# A nanobody against a nucleotidyltransferase family protein

The target was a nucleotidyltransferase family protein. Its site combined a largely hydrophobic helical surface (Leu12, Val48, Leu49, Phe147 and Ala148) with loops carrying Asn51, Leu149 and the stretch from Asn176 to Ile180.

Target sequence: MNQSLENQLVTLIEADVWMLSILDIVRDLSLADCWIGAGFVRNKVWDVLHNINRTPLNDIDIIYFDRSKATKEQDLEIETQLKSLYPSLNWSVKNQARMHLRNGHTAYATCKEAISYWPETATAIAVQRSATHDIKCLAPYGLEDLFALLVQPTPDFDIAQYQERICTKAWNITWNLLAIKTGDHKNP

Starting nanobody: QVQLQESGGGLVQPGGSLRLSCAASGRIASKNLMSWFRQAPGKEREFVAVATQGNKYAFYADSVQGRFTVSRDDAKNTVYLQMNSLKPEDTAVYYCAIRQVDPLGILLVYWGQGTQVTVSA

The two are predicted to dock like this:
Amino acid sequence: MNQSLENQLVTLIEADVWMLSILDIVRDLSLADCWIGAGFVRNKVWDVLHNINRTPLNDIDIIYFDRSKATKEQDLEIETQLKSLYPSLNWSVKNQARMHLRNGHTAYATCKEAISYWPETATAIAVQRSATHDIKCLAPYGLEDLFALLVQPTPDFDIAQYQERICTKAWNITWNLLAIKTGDHKNP
Amino acid sequence: QVQLQESGGGLVQPGGSLRLSCAASGRIASKNLMSWFRQAPGKEREFVAVATQGNKYAFYADSVQGRFTVSRDDAKNTVYLQMNSLKPEDTAVYYCAIRQVDPLGILLVYWGQGTQVTVSA
Repeated sequence: MNQSLENQLVTLIEADVWMLSILDIVRDLSLADCWIGAGFVRNKVWDVLHNINRTPLNDIDIIYFDRSKATKEQDLEIETQLKSLYPSLNWSVKNQARMHLRNGHTAYATCKEAISYWPETATAIAVQRSATHDIKCLAPYGLEDLFALLVQPTPDFDIAQYQERICTKAWNITWNLLAIKTGDHKNP
Repeated sequence: QVQLQESGGGLVQPGGSLRLSCAASGRIASKNLMSWFRQAPGKEREFVAVATQGNKYAFYADSVQGRFTVSRDDAKNTVYLQMNSLKPEDTAVYYCAIRQVDPLGILLVYWGQGTQVTVSA
């Protein structure tokens, strides 16, 4: 049994017909540097480690990188198209070539760079299915925190925003084995 | 209320094998997660392996992939770590852990005392 965590994640996804169908839909959009990230991957691993059935997913978070038409309007057009074809899913489409302005960052060069600024190491993960049916993974901080059920912020994420986010998300209600770091250390 | 008793650590030459075991006693909830962590001198505790109930799934850190195997005996509330092809970088104190919630829904994490694994020529 010789499996990296990336290969172990791929094996989980390949056994999940629902995830594969969504990955195929997104692949067929033919968007440049295009991935599904955040809760799509994170929640699957959390469900598996909690030995529970698939929990509801609020959004399917599609990211891509294309400087040639980096507008909010283009992203909404793609979302509308997906919603009309697949109305039971909540599609979120974000061209990472434009997201630095909203996030107050310098311009990103790729989706991998963009997700490195996402709030949690367990959230900063994305997957895609290639034309040859291979599953590929982006994980700038690796997959160990995700599989250890550790929730902590990425290195540069604002700690106050992180603390508000974990409070609002209340993930421990659904996934009660998560170890959530608050980052709340008084009097440094 | 939960106690974890580890065994199987020791000194071994590179390429050797060890089998760690960790028996949990006390109030063990039906929904729980058993895992292994390790801590080398001067480093943070790091994830090694996790096994879900019934051995339905097992996951491993990249540093131990293909060399370590985790498994559970749920009837004995015991988790095992078979360590093969050991390397000097595997030298660490190995901890087992059990995660569960109490009746009020509060996360409880219990740690074993740790067992030393030393891999040296």

All structures and changes in binding were computed, not measured. Residues are numbered sequentially along each chain, not by an antibody scheme.

At the start, the binder's Phe59, in CDR2, lay against target Gln8, Leu12, Val48, Leu49 and Phe147. Framework residues met the target's N-terminal region and Ala148, while CDR3 reached the Leu177 loop. Each trial mutated the best design so far, called the template.

## The CDR2 and CDR3 contacts

Relative to the starting design, the first trial's combination of Tyr57His, Arg99Gln and Ile106Pro was predicted to bind far better. In CDR2, His57 kept the tyrosine's contact with target Val48 but lost Leu12. In CDR3, Arg99 had hydrogen-bonded to the backbone of target Ala148, Leu149 and Leu177, whereas Gln99 kept only the Leu177 bond. Neither residue at 106 made steady contact.

Elsewhere, binder Thr52 and the Gln53 backbone gained hydrogen bonds to target Asn51. Binder Phe47 met target Glu144, and binder Asp62 no longer sat close to that like charge. No single mutation could be credited, and together they became the template.

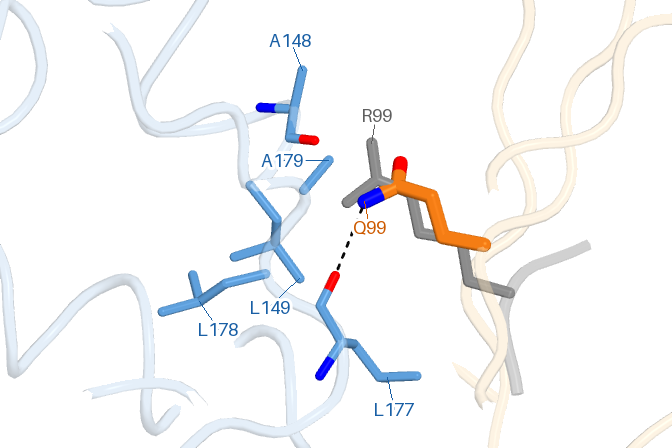
Arg99Gln beside target Ala148, Leu149 and Leu177 to Ala179, with the old side chain gray, the new one orange and target residues blue. Throughout, dashed lines are the polar contacts of just the one model drawn; only those that persist from model to model count as bonds in the text.

When introduced into this binder, Val101Thr had essentially no effect on predicted binding. The CDR3 valine had rested against target Asn176, and the similarly sized threonine hydrogen-bonded to its backbone. Binder Gln99 also gained bonds to the backbone of target Ala148 and Leu149. These may only have repaid the cost of shedding water, and valine stayed.

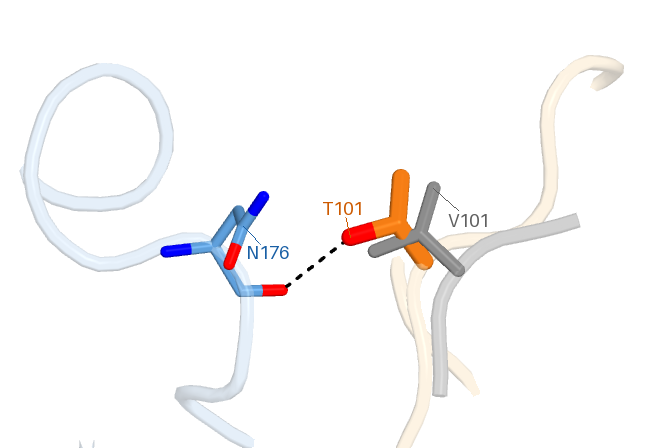
Val101Thr next to target Asn176.

## Around the hydrophobic surface

The variant carrying Leu33Val, Val50Ala and Phe59Asn, modelled with the target, seemed a far weaker binder. It could not be placed reliably and was dropped. In the template, CDR1's Leu33 touched target Leu149, CDR2's Val50 grazed Leu49 and Phe147, and Phe59 covered the helical surface. All three side chains shrank. Trading the aromatic ring for a polar amide was a plausible cause, but this trial could not separate the effects.

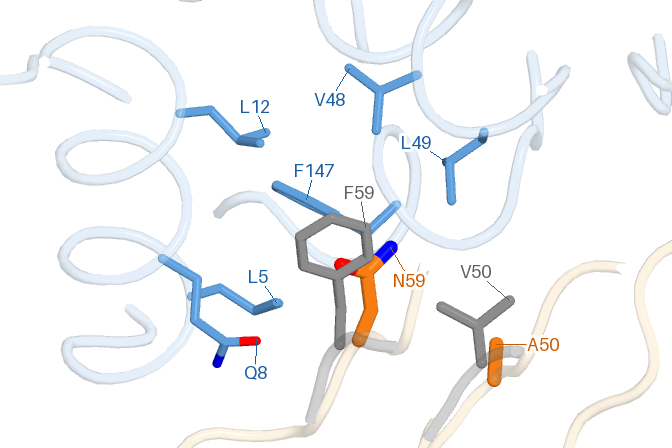
Phe59Asn and Val50Ala laid onto the earlier design's pose, near target Leu12, Val48, Leu49 and Phe147.

Next came His57Glu, Gln99Ala and Gln100Pro, and against the template this variant was computed to bind far more weakly. It too lacked a dependable pose and was discarded. Glutamate put a charge where histidine had met target Val48, and alanine removed the amide that bonded to target Leu177. Proline restricted the CDR3 backbone where glutamine had only brushed Leu177. Any of these could have contributed.

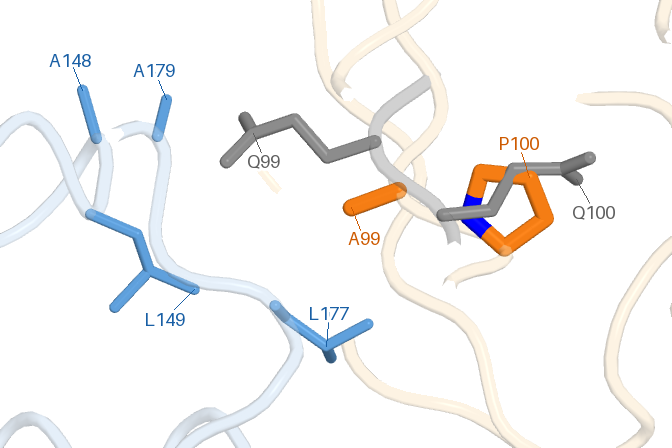
Gln99Ala and Gln100Pro near target Ala148, Leu149, Leu177 and Ala179.

Versus the template, the Val50Leu variant was predicted to be much the weaker binder. Valine's contact with target Leu49 and Phe147 was marginal, yet lengthening it left the model without a convincing complex. Perhaps there was little spare room, or the CDR2 strand preferred a beta-branched residue. Valine was retained.

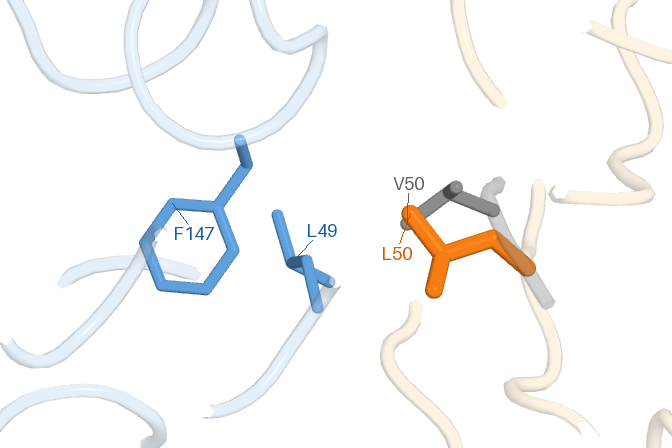
Val50Leu facing target Leu49 and Phe147.

Engineered into the template, Leu33Met loosened predicted binding. Methionine kept leucine's contact with target Leu149 and added Ala148, so the contacts alone did not explain the loss. The more flexible chain may have cost more to order, and leucine stayed.

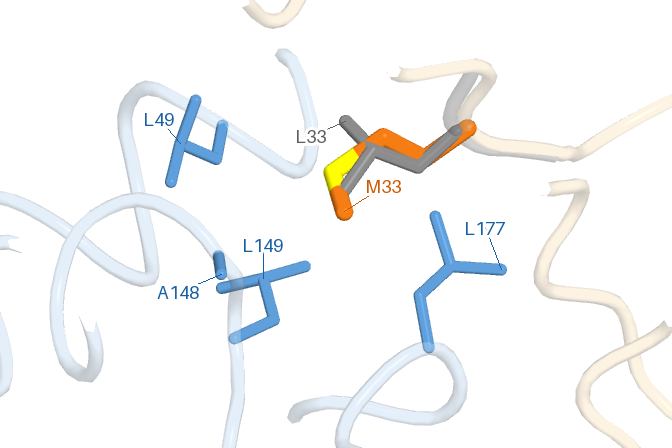
Leu33Met among target Leu49, Ala148, Leu149 and Leu177.

## CDR3 along the Leu177 loop

Relative to the template, Gln100Tyr was expected to bind worse. Like glutamine, tyrosine only skimmed target Leu177, while binder Leu107 lost contact with target Leu178. The ring may have disturbed CDR3 without finding a surface of its own, and it was not kept.

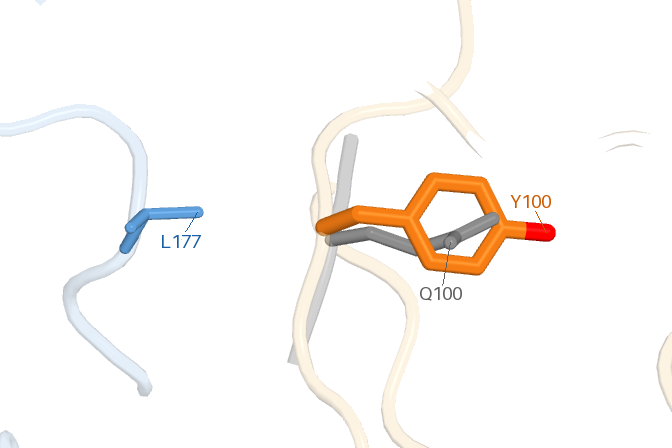
Gln100Tyr beside target Leu177.

When introduced into this binder, Gln99Phe severely impaired modelled binding. The ring lay against target Leu149 and Leu177 but could not replace glutamine's hydrogen bond to the Leu177 backbone. Binder Leu33 and Phe37 gained contacts with target Leu49 and Ala148, respectively. However, the CDR2 bonds to target Asn51 disappeared, as did binder Leu107's contact with Leu177. Despite the surrounding leucines, this spot seemed to need a polar partner for the target's backbone, so glutamine remained.

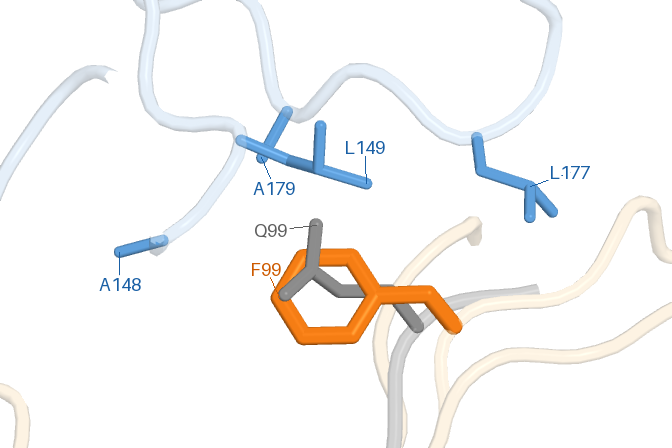
Gln99Phe among target Ala148, Leu149, Leu177 and Ala179.

The Leu107Ala variant, modelled in the complex, appeared a stronger binder. Leucine had leaned on target Leu177, Leu178 and Ala179. Alanine kept the Leu177 contact and formed a main-chain hydrogen bond with the Leu178 backbone, suggesting that the smaller side chain let the two chains approach. Binder Lys31 also gained packing and a hydrogen bond with target Asn176, and Gln99 bonded to the target's Ala148 backbone. This variant became the template.

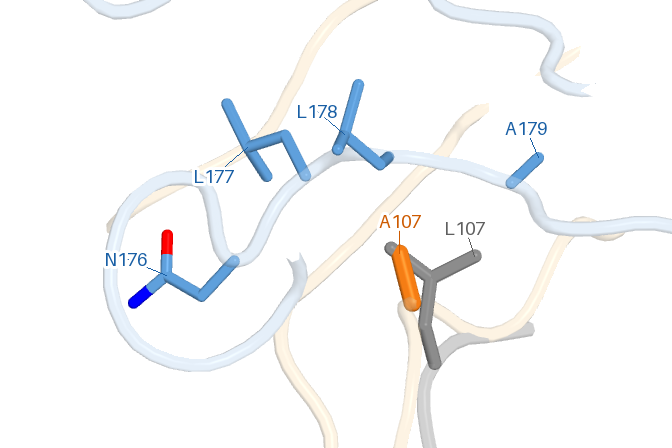
Leu107Ala alongside target Asn176, Leu177, Leu178 and Ala179.

## CDR2 between Gln8 and Asn51

The Ala58Thr variant and the template were then predicted to bind about equally. Both side chains hardly reached target Gln8, so the added hydroxyl and methyl apparently had little to work with. Alanine stayed.

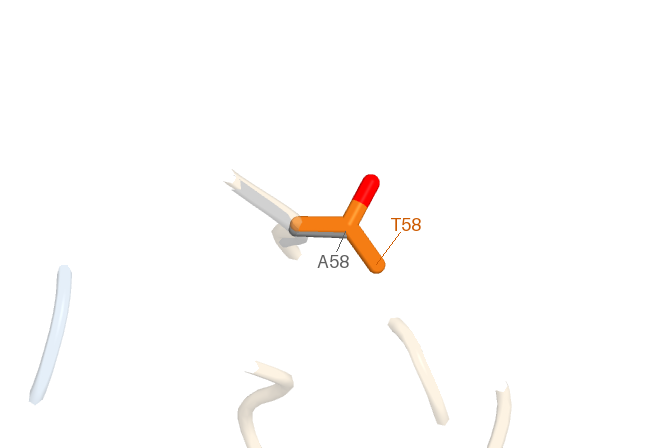
Ala58Thr, with no target residue close enough to be drawn.

Versus the template, the Val50Tyr variant was by far the weaker binder in the prediction. No reliable pose emerged, and it was rejected. As with leucine, a larger residue seemed poorly accommodated where valine lightly met target Leu49 and Phe147.

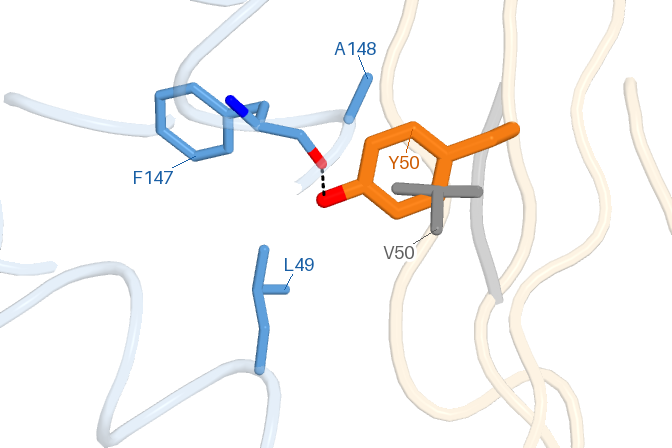
Val50Tyr near target Leu49, Phe147 and Ala148.

Engineered into the template, the reversion His57Tyr roughly preserved computed binding. Either ring rested on target Val48, although with tyrosine the bonds from binder Thr52 and Gln53 to target Asn51 were lost. This suggested that those bonds were dispensable here and that His57 alone did not explain the first trial's gain. Histidine was kept.

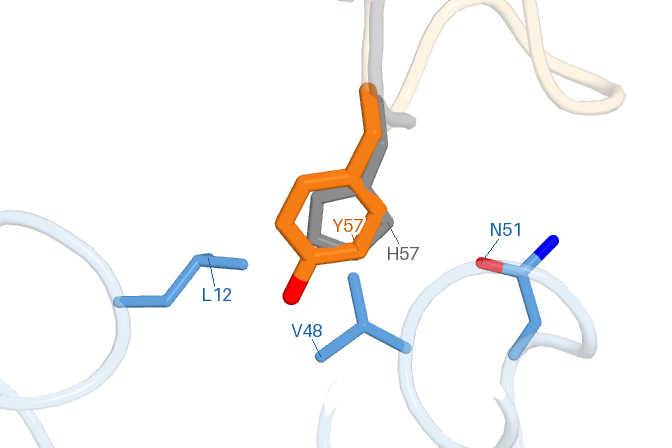
His57Tyr near target Leu12, Val48 and Asn51.

Relative to the template, Lys56Leu was predicted to bind about the same. Both residues lay against target Asn51, so an aliphatic chain seemed sufficient, with or without the charge. Lysine remained.

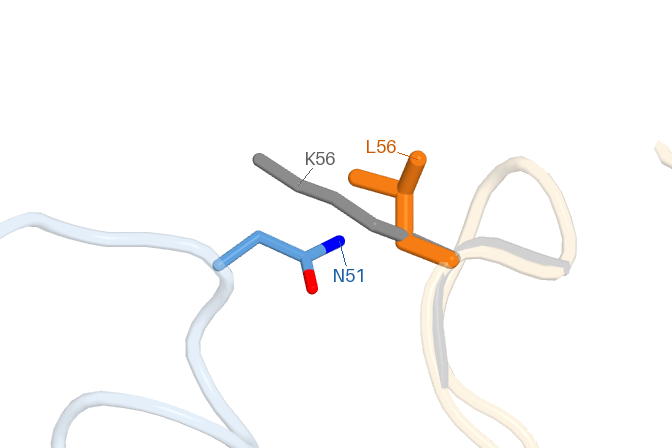
Lys56Leu beside target Asn51.

## CDR3 beside Asn176

When introduced into this binder, Val101Pro improved predicted binding. Proline kept valine's contact with target Asn176 and added Leu177, although binder Lys31 lost its interactions with Asn176. Where threonine's hydrogen bond had brought no benefit, the ring may have helped by fitting closely and stiffening CDR3. It was carried into the template.

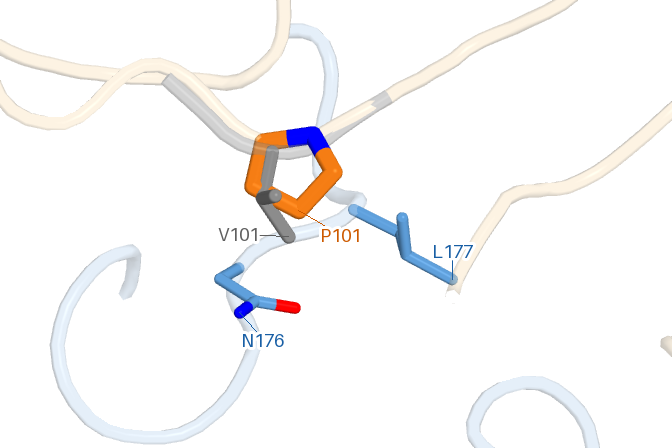
Val101Pro against target Asn176 and Leu177.

The Gln100Met variant, modelled with the target, seemed no different as a binder. Methionine, like glutamine, made only glancing contact with target Asn176 and Leu177. This position apparently tolerated a slender, flexible chain better than tyrosine's ring, and glutamine stayed.

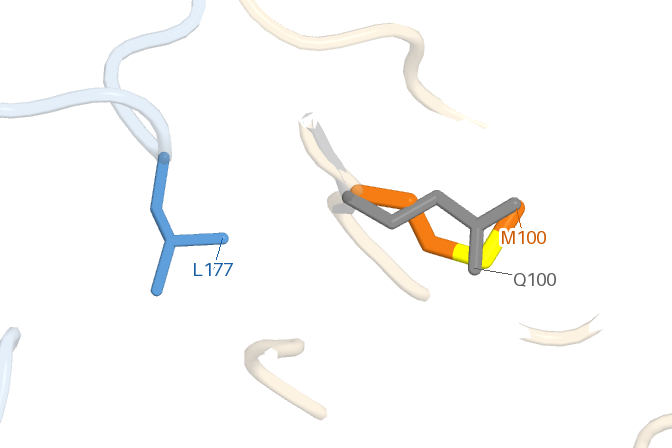
Gln100Met near target Leu177.

## What the target wants

The best design carried Tyr57His, Arg99Gln, Val101Pro, Ile106Pro and Leu107Ala. It was predicted to bind far better than the start, with a confidently modelled interface in which binder Pro106 now touched target Ile180.

Final nanobody: QVQLQESGGGLVQPGGSLRLSCAASGRIASKNLMSWFRQAPGKEREFVAVATQGNKHAFYADSVQGRFTVSRDDAKNTVYLQMNSLKPEDTAVYYCAIQQPDPLGPALVYWGQGTQVTVSA

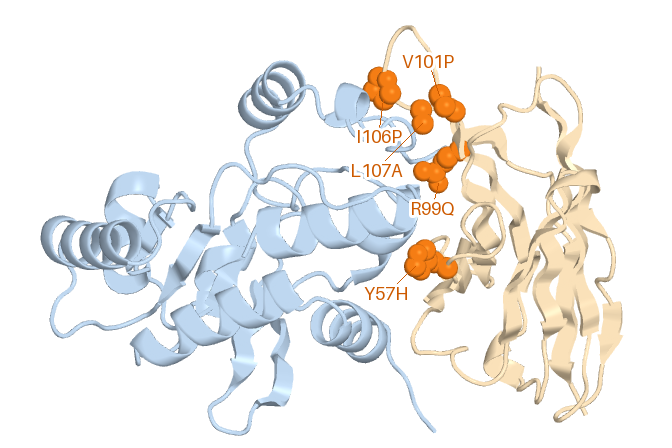
The final complex, with the target pale blue, the binder pale orange and side chains that differ from the start shown as orange spheres.

The predictions favored hydrophobic cover for the target's Leu12, Val48, Leu49 and Phe147, supplied chiefly by binder Phe59, although that residue was never changed alone. Around it, they favored a compact valine at binder position 50, leucine at 33 against target Leu149, and histidine or tyrosine at 57 against target Val48. Framework Phe47, Tyr60, Asp62 and Gln65 also contacted the target but went untested.

Along the target's Leu177 loop, the models favored backbone recognition and a close fit: glutamine at binder position 99 to donate hydrogen bonds, proline at 101, and a small alanine at 107 to allow main-chain pairing. Binder positions 56 and 58 tolerated the substitutions tried. The predictions argued against larger residues at 50, methionine at 33, and the aromatic rings tried at 99 and 100, even where a substitution added contacts.